# A nanobody against a dihydrodipicolinate reductase domain

Our target is a bacterial protein containing a dihydrodipicolinate reductase N-terminal domain. The site is a largely hydrophobic patch formed by a helix, nearby strands and their loops.

The target sequence: MKKNIVKIGLIGFGKTGKAVASVLLQNKNFSLKWVMKRSHTLENRNTAEYLGIDSDETGRIYSSETTPIAELLDSQPVDVIIDFSSGTGIYTYG

The starting nanobody: QVQLQESGGGLVQAGGSLRLSCAASGTLGSLNIMGWYRQAPGKEREFVAAIGSGGGTAYADSVKGRFTISRDNAKNTVYLQMNSLKPEDTAVYYCAVLDIDIRGPSANHYWGQGTQVTVSS

Predicted starting complex, target first:
Amino acid sequence: MKKNIVKIGLIGFGKTGKAVASVLLQNKNFSLKWVMKRSHTLENRNTAEYLGIDSDETGRIYSSETTPIAELLDSQPVDVIIDFSSGTGIYTYG
Amino acid sequence: QVQLQESGGGLVQAGGSLRLSCAASGTLGSLNIMGWYRQAPGKEREFVAAIGSGGGTAYADSVKGRFTISRDNAKNTVYLQMNSLKPEDTAVYYCAVLDIDIRGPSANHYWGQGTQVTVSS
Repeated sequence: MKKNIVKIGLIGFGKTGKAVASVLLQNKNFSLKWVMKRSHTLENRNTAEYLGIDSDETGRIYSSETTPIAELLDSQPVDVIIDFSSGTGIYTYG
Repeated sequence: QVQLQESGGGLVQAGGSLRLSCAASGTLGSLNIMGWYRQAPGKEREFVAAIGSGGGTAYADSVKGRFTISRDNAKNTVYLQMNSLKPEDTAVYYCAVLDIDIRGPSANHYWGQGTQVTVSS
């Protein structure tokens, strides 16, 4: 049995980003620690609440114009970054 | 490496049904998201549906109530049941897998070759 929850940061919150976030939030093996997008739209909203997902996750949506990604990586470290902002990329941090 | 093999596409009359399948083979991690995207001629590829290894789902608004995504974890296979098909659903449908299991060499996003779905009026 895996005890470790995979911590995920998500960059990009368009249709694909929202769909992936929804799926992640429905699976207790993942913790969606933060979502980052360029604009201020939805900034500081709880991601699960915004998407209507019944989840205890407290992750919020951040704007890269307000919060440098380095600050998020320091305060809310993740195992994987999924990046939909300019093409699909998956990056591991560890 | 993960290889994706799609099947089930074809020609169907409006109002009909098709079931797409996509089998993932190779070293797929147990933590993954499988899904379907489609691309109609002259349009950008668009999201259709996704399902996580834990069973959570997401659907594009244009297909909600008509399409159902499901998966068989033992076979690493994802299915898309497409009912009440419309000519607007005509597209190449691509299977996609997002492997987020960090125990592998690297997580990656894999794409199938696509299967044509044509809905005639």

Every structure and outcome here is a computational prediction, with no assay behind it. Numbering is sequential along each chain, without an antibody scheme.

At the start, the binder's CDR1, CDR2 and framework lie against the target helix around Ala19 and Val23, while CDR3 reaches target Ile82 and Ile90. We compare each trial with the baseline, the best design so far.

## Ser106 to Arg, Asn108 to Glu

Our calculations indicate that serine 106 to arginine, with asparagine 108 to glutamate, favors complex formation. Both sit in CDR3. Ser106 has no stable partner, whereas arginine forms a salt bridge with target Asp83. Glu108 gives up a faint contact with target Ile90.

Binder Pro105 and Ala107 also gain backbone hydrogen bonds to target Ile81, though a few packing contacts disappear elsewhere. The salt bridge and backbone pairing plausibly anchor the loop, but we cannot separate the two substitutions. Both enter the baseline.

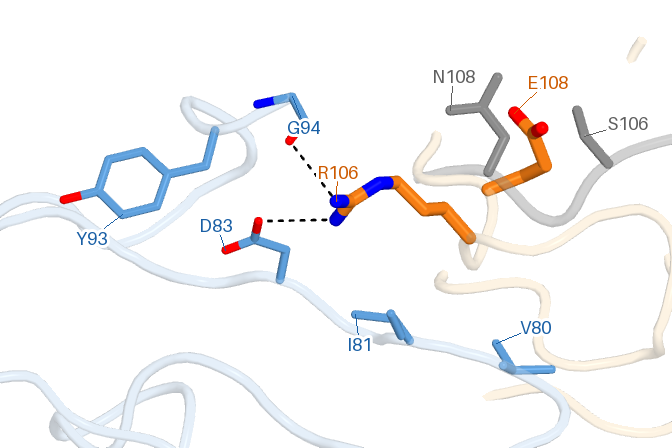
Serine 106 to arginine and asparagine 108 to glutamate near target Ile81 and Asp83, with old side chains gray, new ones orange and the target blue. Throughout, dashed lines are the polar contacts of just the one model drawn; only those that persist from model to model count as bonds in the text.

## Gly56 to Phe, Thr57 to Ile, Pro105 to Val

Predicted affinity following glycine 56 to phenylalanine, threonine 57 to isoleucine and proline 105 to valine turns out far lower. In CDR2, Gly56 grazes target Val23 and Gln26, and Thr57's backbone hydrogen-bonds to Gln26. Added bulk might crowd that helix, but no reliable pose emerges to show us.

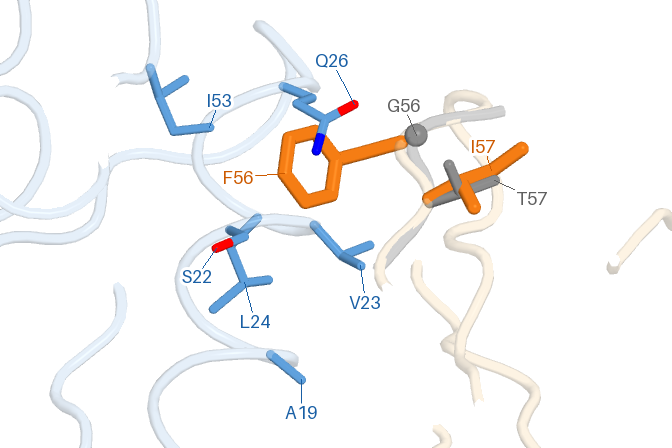
Glycine 56 to phenylalanine and threonine 57 to isoleucine near target Val23 and Gln26.

## Ile33 to Ser, Ile51 to Met

All told, the variant with isoleucine 33 to serine and isoleucine 51 to methionine is predicted to bind much more weakly. Ile33, in CDR1, rests against target Val23 and Leu24, and Ile51 just reaches Val23. Neither replacement keeps a contact, and the binder docks differently, perhaps for want of that hydrophobic anchor.

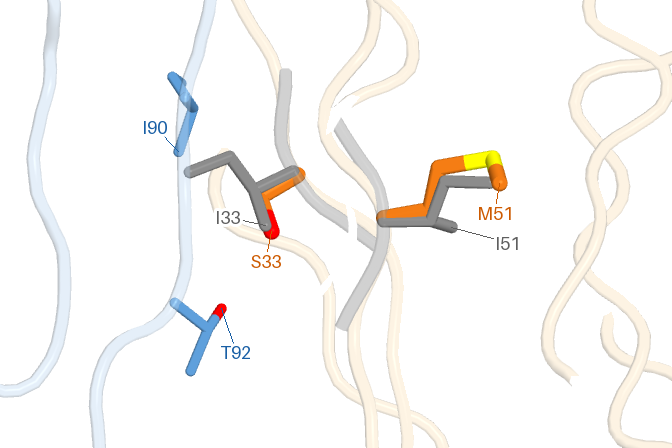
Isoleucine 33 to serine and isoleucine 51 to methionine, with target Ile90 and Thr92.

## Ile33 to Phe, Pro105 to Tyr, His109 to Trp

The bottom line on isoleucine 33 to phenylalanine, proline 105 to tyrosine and histidine 109 to tryptophan is far poorer predicted binding. In the baseline, His109 meets target Phe84 and hydrogen-bonds to Tyr91. Three contacting positions grow at once, and without a credible pose we cannot assign blame.

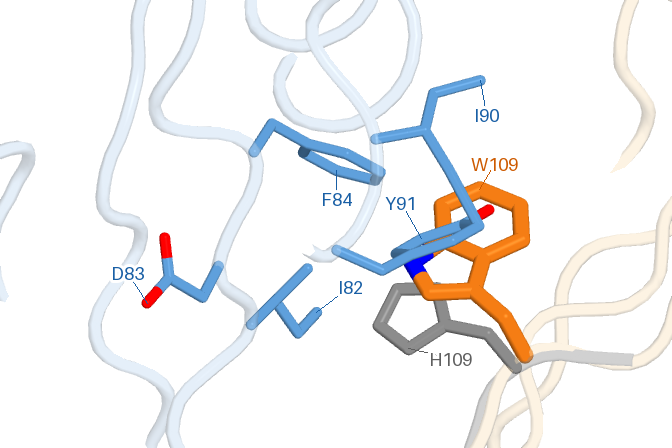
Histidine 109 to tryptophan near target Phe84 and Tyr91.

## Gly54 to Asp, Asp101 to Ser

Changing glycine 54 to aspartate and aspartate 101 to serine boosts predicted affinity. In CDR2, Asp54 settles against target Asn27, which glycine only brushes, and a small polar side chain may suit that polar neighbor. Position 101 has no lasting contact either way. We carry both forward.

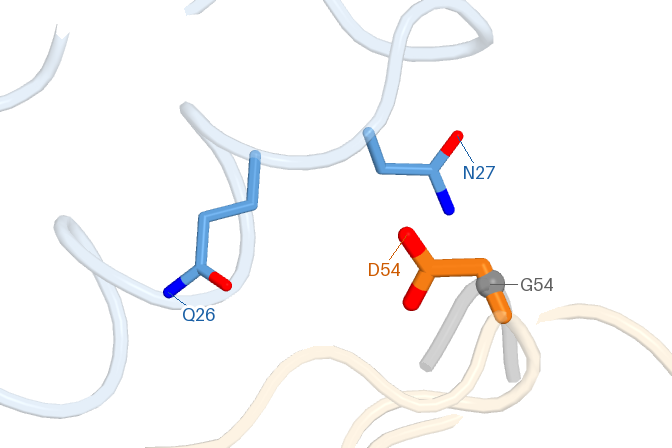
Glycine 54 to aspartate beside target Gln26 and Asn27.

## Leu31 to Val, Pro105 to Lys

With leucine 31 to valine and proline 105 to lysine, the binder's modelled hold loosens sharply. Leu31 lies against target Phe30, which a shorter valine might not reach, and Pro105 pairs with target Ile81. The variant has no dependable pose, so the cause stays open.

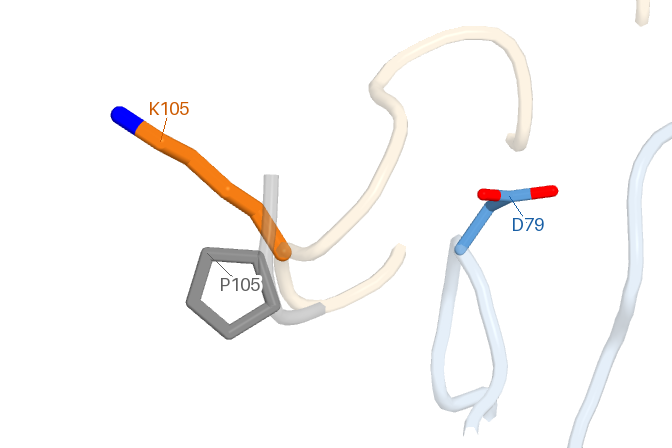
Proline 105 to lysine near target Asp79.

## Ile33 to Gln, Leu98 to Thr, Pro105 to Phe

Our calculations indicate that isoleucine 33 to glutamine, leucine 98 to threonine and proline 105 to phenylalanine strongly disfavor complex formation. Position 98 still touches target Ile82, but the binder reorients. Gln33 leaves the helix to hydrogen-bond with the backbone of target Ile81 and Asp83, while Phe105 moves to target Val23 and Gln26. These new contacts apparently cannot replace the old arrangement.

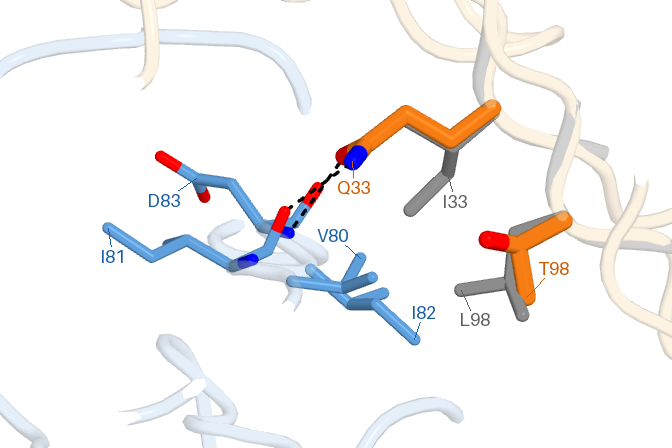
Isoleucine 33 to glutamine and leucine 98 to threonine near target Ile81, Ile82 and Asp83.

## Ile33 to Phe, Ala58 to Val

Computed affinity following isoleucine 33 to phenylalanine and alanine 58 to valine turns out much lower, with no trustworthy pose. Ala58 sits against target Ala19, so both substitutions add volume facing the helix. Crowding is a reasonable guess.

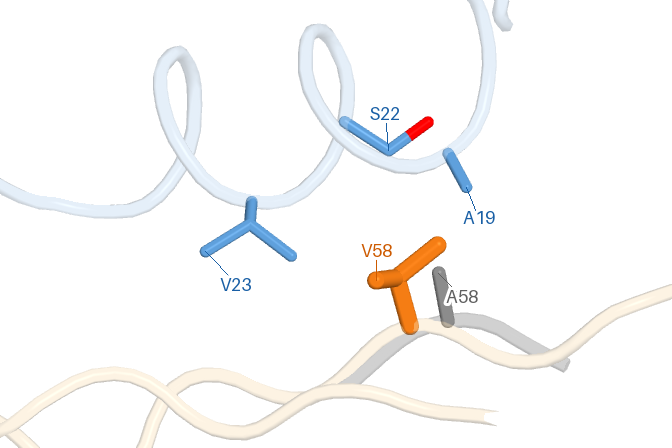
Alanine 58 to valine near target Ala19, Ser22 and Val23.

## Asp54 to Trp, Gly104 to Ile

All told, the variant with aspartate 54 to tryptophan and glycine 104 to isoleucine is expected to bind more weakly. Trp54 extends beyond target Asn27 to Val23, Leu24 and Phe30, and hydrogen-bonds to Val23's backbone. Ile104, like glycine, only skims target Asp79. The interface looks richer, so the contacts do not explain this loss.

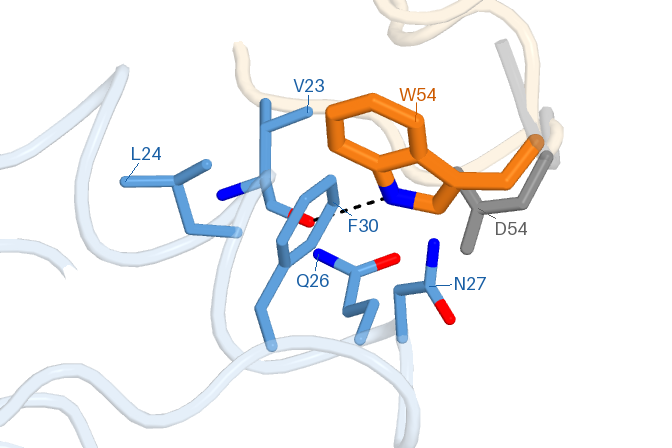
Aspartate 54 to tryptophan among target Val23, Leu24, Asn27 and Phe30.

## Leu31 to Tyr, Gly56 to Trp

For leucine 31 to tyrosine and glycine 56 to tryptophan, the bottom line is much poorer computed binding. No convincing pose forms. Large rings may not fit where leucine meets target Phe30 or where glycine approaches the helix.

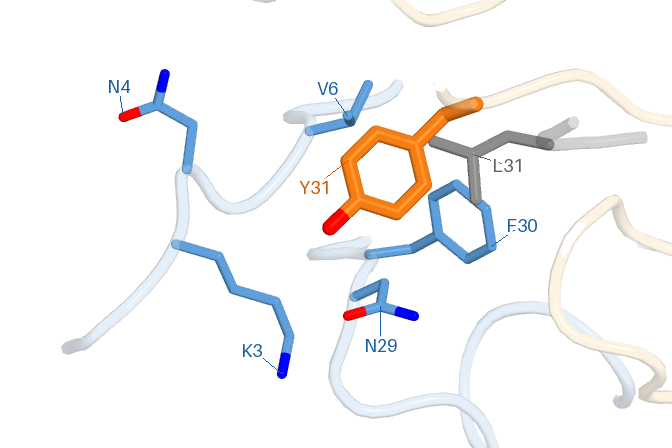
Leucine 31 to tyrosine near target Asn29 and Phe30.

## Ile33 to Val, Ile100 to Asn, Gly104 to Ser

Changing isoleucine 33 to valine, isoleucine 100 to asparagine and glycine 104 to serine severely compromises predicted affinity. Ile100, in CDR3, contacts target Phe30 and Ile82, poor partners for a polar amide, and valine shortens the side chain facing the helix. Lost hydrophobic packing is plausible, though no secure pose confirms it.

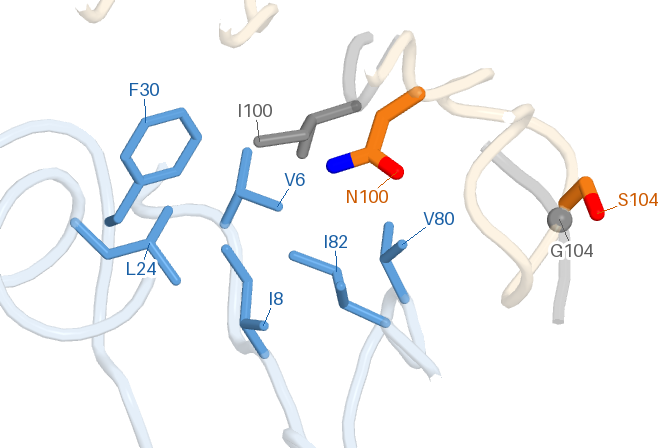
Isoleucine 100 to asparagine and glycine 104 to serine near target Phe30, Val80 and Ile82.

## Gly29 to Ser, Ile102 to Arg, Pro105 to Gly

With glycine 29 to serine, isoleucine 102 to arginine and proline 105 to glycine, the modelled hold tightens. Position 29 stays clear of the target. Ile102 grazes target Val80, whereas arginine lies against Asp79, an opposite charge, though without a salt bridge. Gly105 keeps the backbone bond to target Ile81.

Binder Arg45, Ile100 and Ala107 gain packing on target Ile90, Val80 and Ile82, respectively, suggesting that the interface seats better. All three substitutions join the baseline.

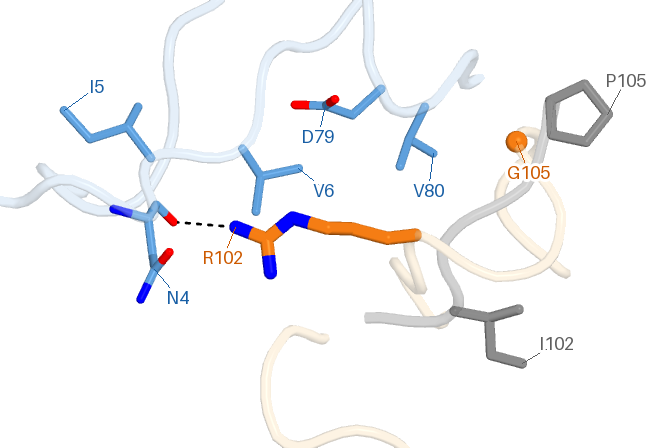
Isoleucine 102 to arginine and proline 105 to glycine near target Asp79 and Val80.

## Ala50 to Phe, His109 to Lys

Our calculations indicate that alanine 50 to phenylalanine, with histidine 109 to lysine, is about neutral toward complex formation. Ala50 scarcely reaches target Val23, while phenylalanine covers Thr16, Ala19 and Val20. Lys109 keeps target Phe84 but trades Tyr93 for a hydrogen bond to Asp83's backbone. Gains and losses may cancel, and the baseline stays.

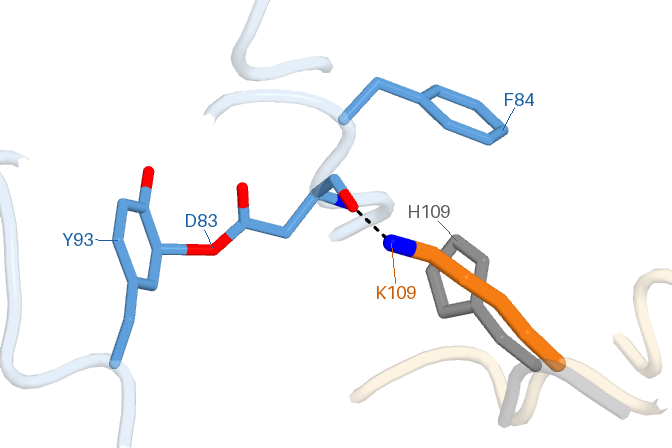
Histidine 109 to lysine near target Asp83, Phe84 and Tyr93.

## Ala50 to Asn, Gly105 to Ile

Predicted affinity following alanine 50 to asparagine and glycine 105 to isoleucine turns out far lower. Asn50 only brushes the helix. Ile105 touches target Asp79 and Val80 but loses the backbone bond to Ile81. The pose shifts, and binder Ile100 leaves target Val80 and Ile82. Perhaps isoleucine, branched close to its backbone, disturbs the pairing.

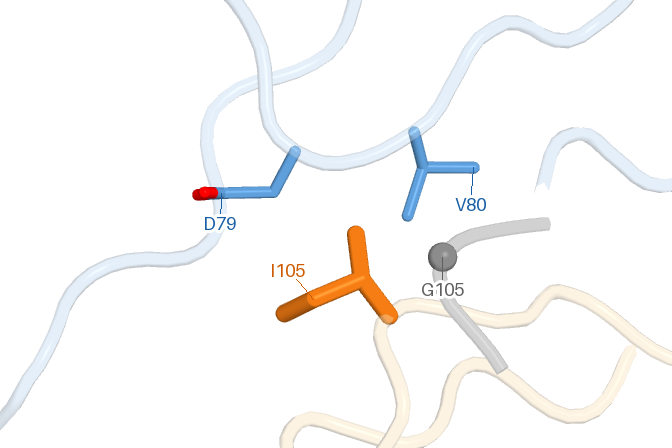
Glycine 105 to isoleucine near target Asp79 and Val80.

## Arg102 to Gln, Gly105 to Tyr

All told, the variant with arginine 102 to glutamine and glycine 105 to tyrosine is predicted to bind about as well as the baseline, which we keep. Gln102 trades target Asp79 for Val6 and Val80. Tyr105 reaches target Leu73, Val78 and Asp79 while preserving the backbone bond to Ile81. So position 105 can accept bulk, at least in this setting.

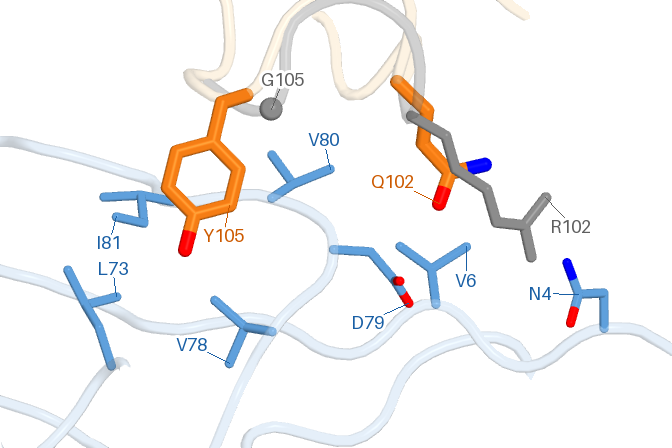
Arginine 102 to glutamine and glycine 105 to tyrosine near target Val6, Leu73, Asp79 and Ile81.

## Ile51 to Tyr, Leu98 to Asn, Arg102 to Ser

The bottom line on isoleucine 51 to tyrosine, leucine 98 to asparagine and arginine 102 to serine is far poorer expected binding. Tyr51 loses a faint contact with target Val23, Asn98 lets go of Ile82, and Ser102 hardly reaches Asp79. Reduced packing probably outweighs a new hydrogen bond from binder Asp54 to target Asn29.

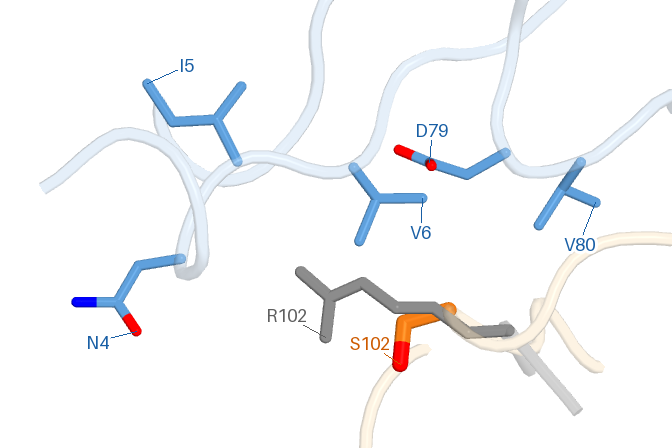
Arginine 102 to serine near target Asp79 and Val80.

## Ile51 to Val, Ser101 to Asp, Ala107 to Val

Changing isoleucine 51 to valine, serine 101 to aspartate and alanine 107 to valine greatly compromises computed affinity. Position 51 still grazes target Val23, and Asp101 loses a light touch on Val80. Val107 finds target Val80, Ile90 and Thr92 but forfeits the backbone bond to Ile81, while binder Ile100 leaves Val80 and Ile82. The larger side chain may push CDR3 off the strand.

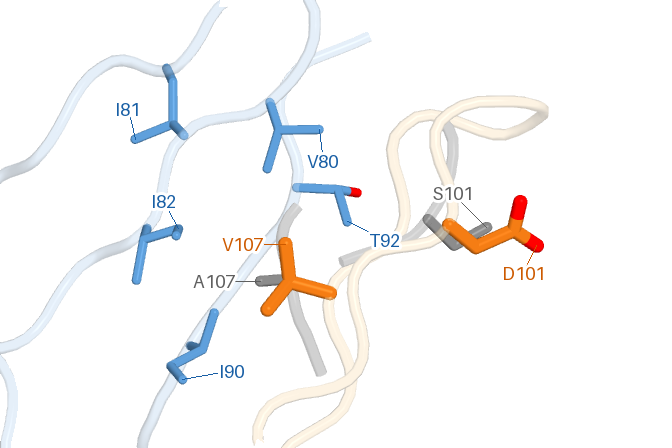
Alanine 107 to valine and serine 101 to aspartate near target Val80, Ile81 and Ile90.

## Gly52 to Ile, Thr57 to Trp

With glycine 52 to isoleucine and threonine 57 to tryptophan, the predicted hold loosens drastically, and no reliable pose remains. Gly52 lies near target Val23 and Thr57 bonds to Gln26, so again we suspect crowding between CDR2 and the helix.

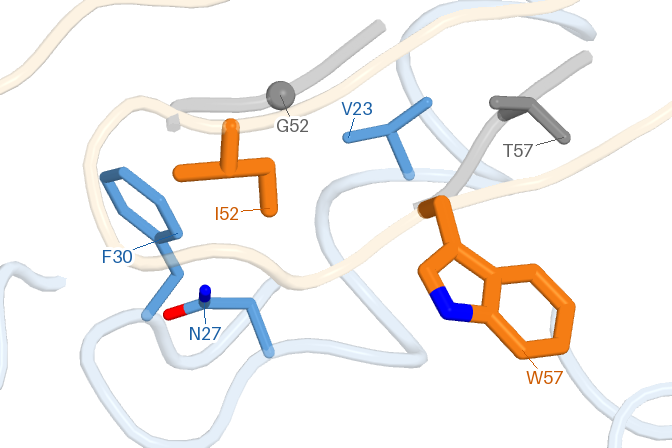
Glycine 52 to isoleucine and threonine 57 to tryptophan near target Val23 and Asn27.

## The overall best design

Our best design carries Ser29, Asp54, Ser101, Arg102, Gly105, Arg106 and Glu108. Its predicted binding is far better than the starting nanobody's, and its interface is modelled with confidence.

Its sequence: QVQLQESGGGLVQAGGSLRLSCAASGTLSSLNIMGWYRQAPGKEREFVAAIGSDGGTAYADSVKGRFTISRDNAKNTVYLQMNSLKPEDTAVYYCAVLDISRRGGRAEHYWGQGTQVTVSS

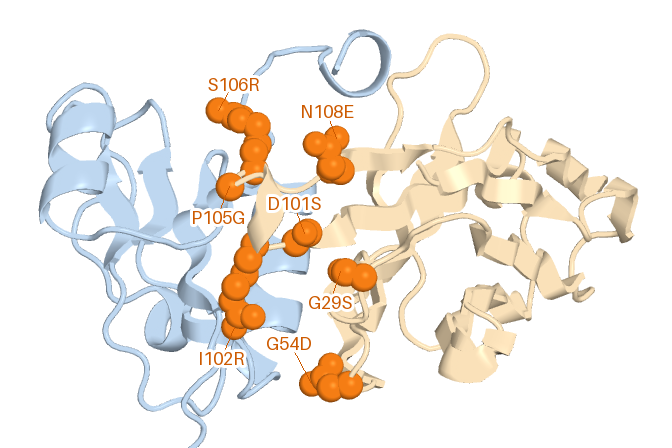
The final complex, with the target pale blue, the binder pale orange and side chains that differ from the start as orange spheres.

## What this target wants

Because substitutions always come in groups, these lessons are inferences. The predictions favor medium-sized hydrophobic side chains at the center: binder Leu31 on target Phe30, Ile33 on Val23 and Leu24, and Leu98 and Ile100 on Ile82. Every variant that replaces one of them fares much worse.

They also favor a CDR3 whose backbone pairs with target Ile81 at positions 105 and 107. Alanine suits 107, while proline, glycine and tyrosine can each keep the bond at 105. Around it, binder Arg106 supplies a salt bridge to target Asp83, Arg102 or Gln102 lines the edge, and His109 or Lys109 meets target Phe84. In CDR2, Asp54 offers a polar partner for target Asn27.

The predictions argue against bulk at binder positions 52, 56, 57 and 58, polar replacements in the hydrophobic center, and extra contacts that come at the expense of the backbone pairing.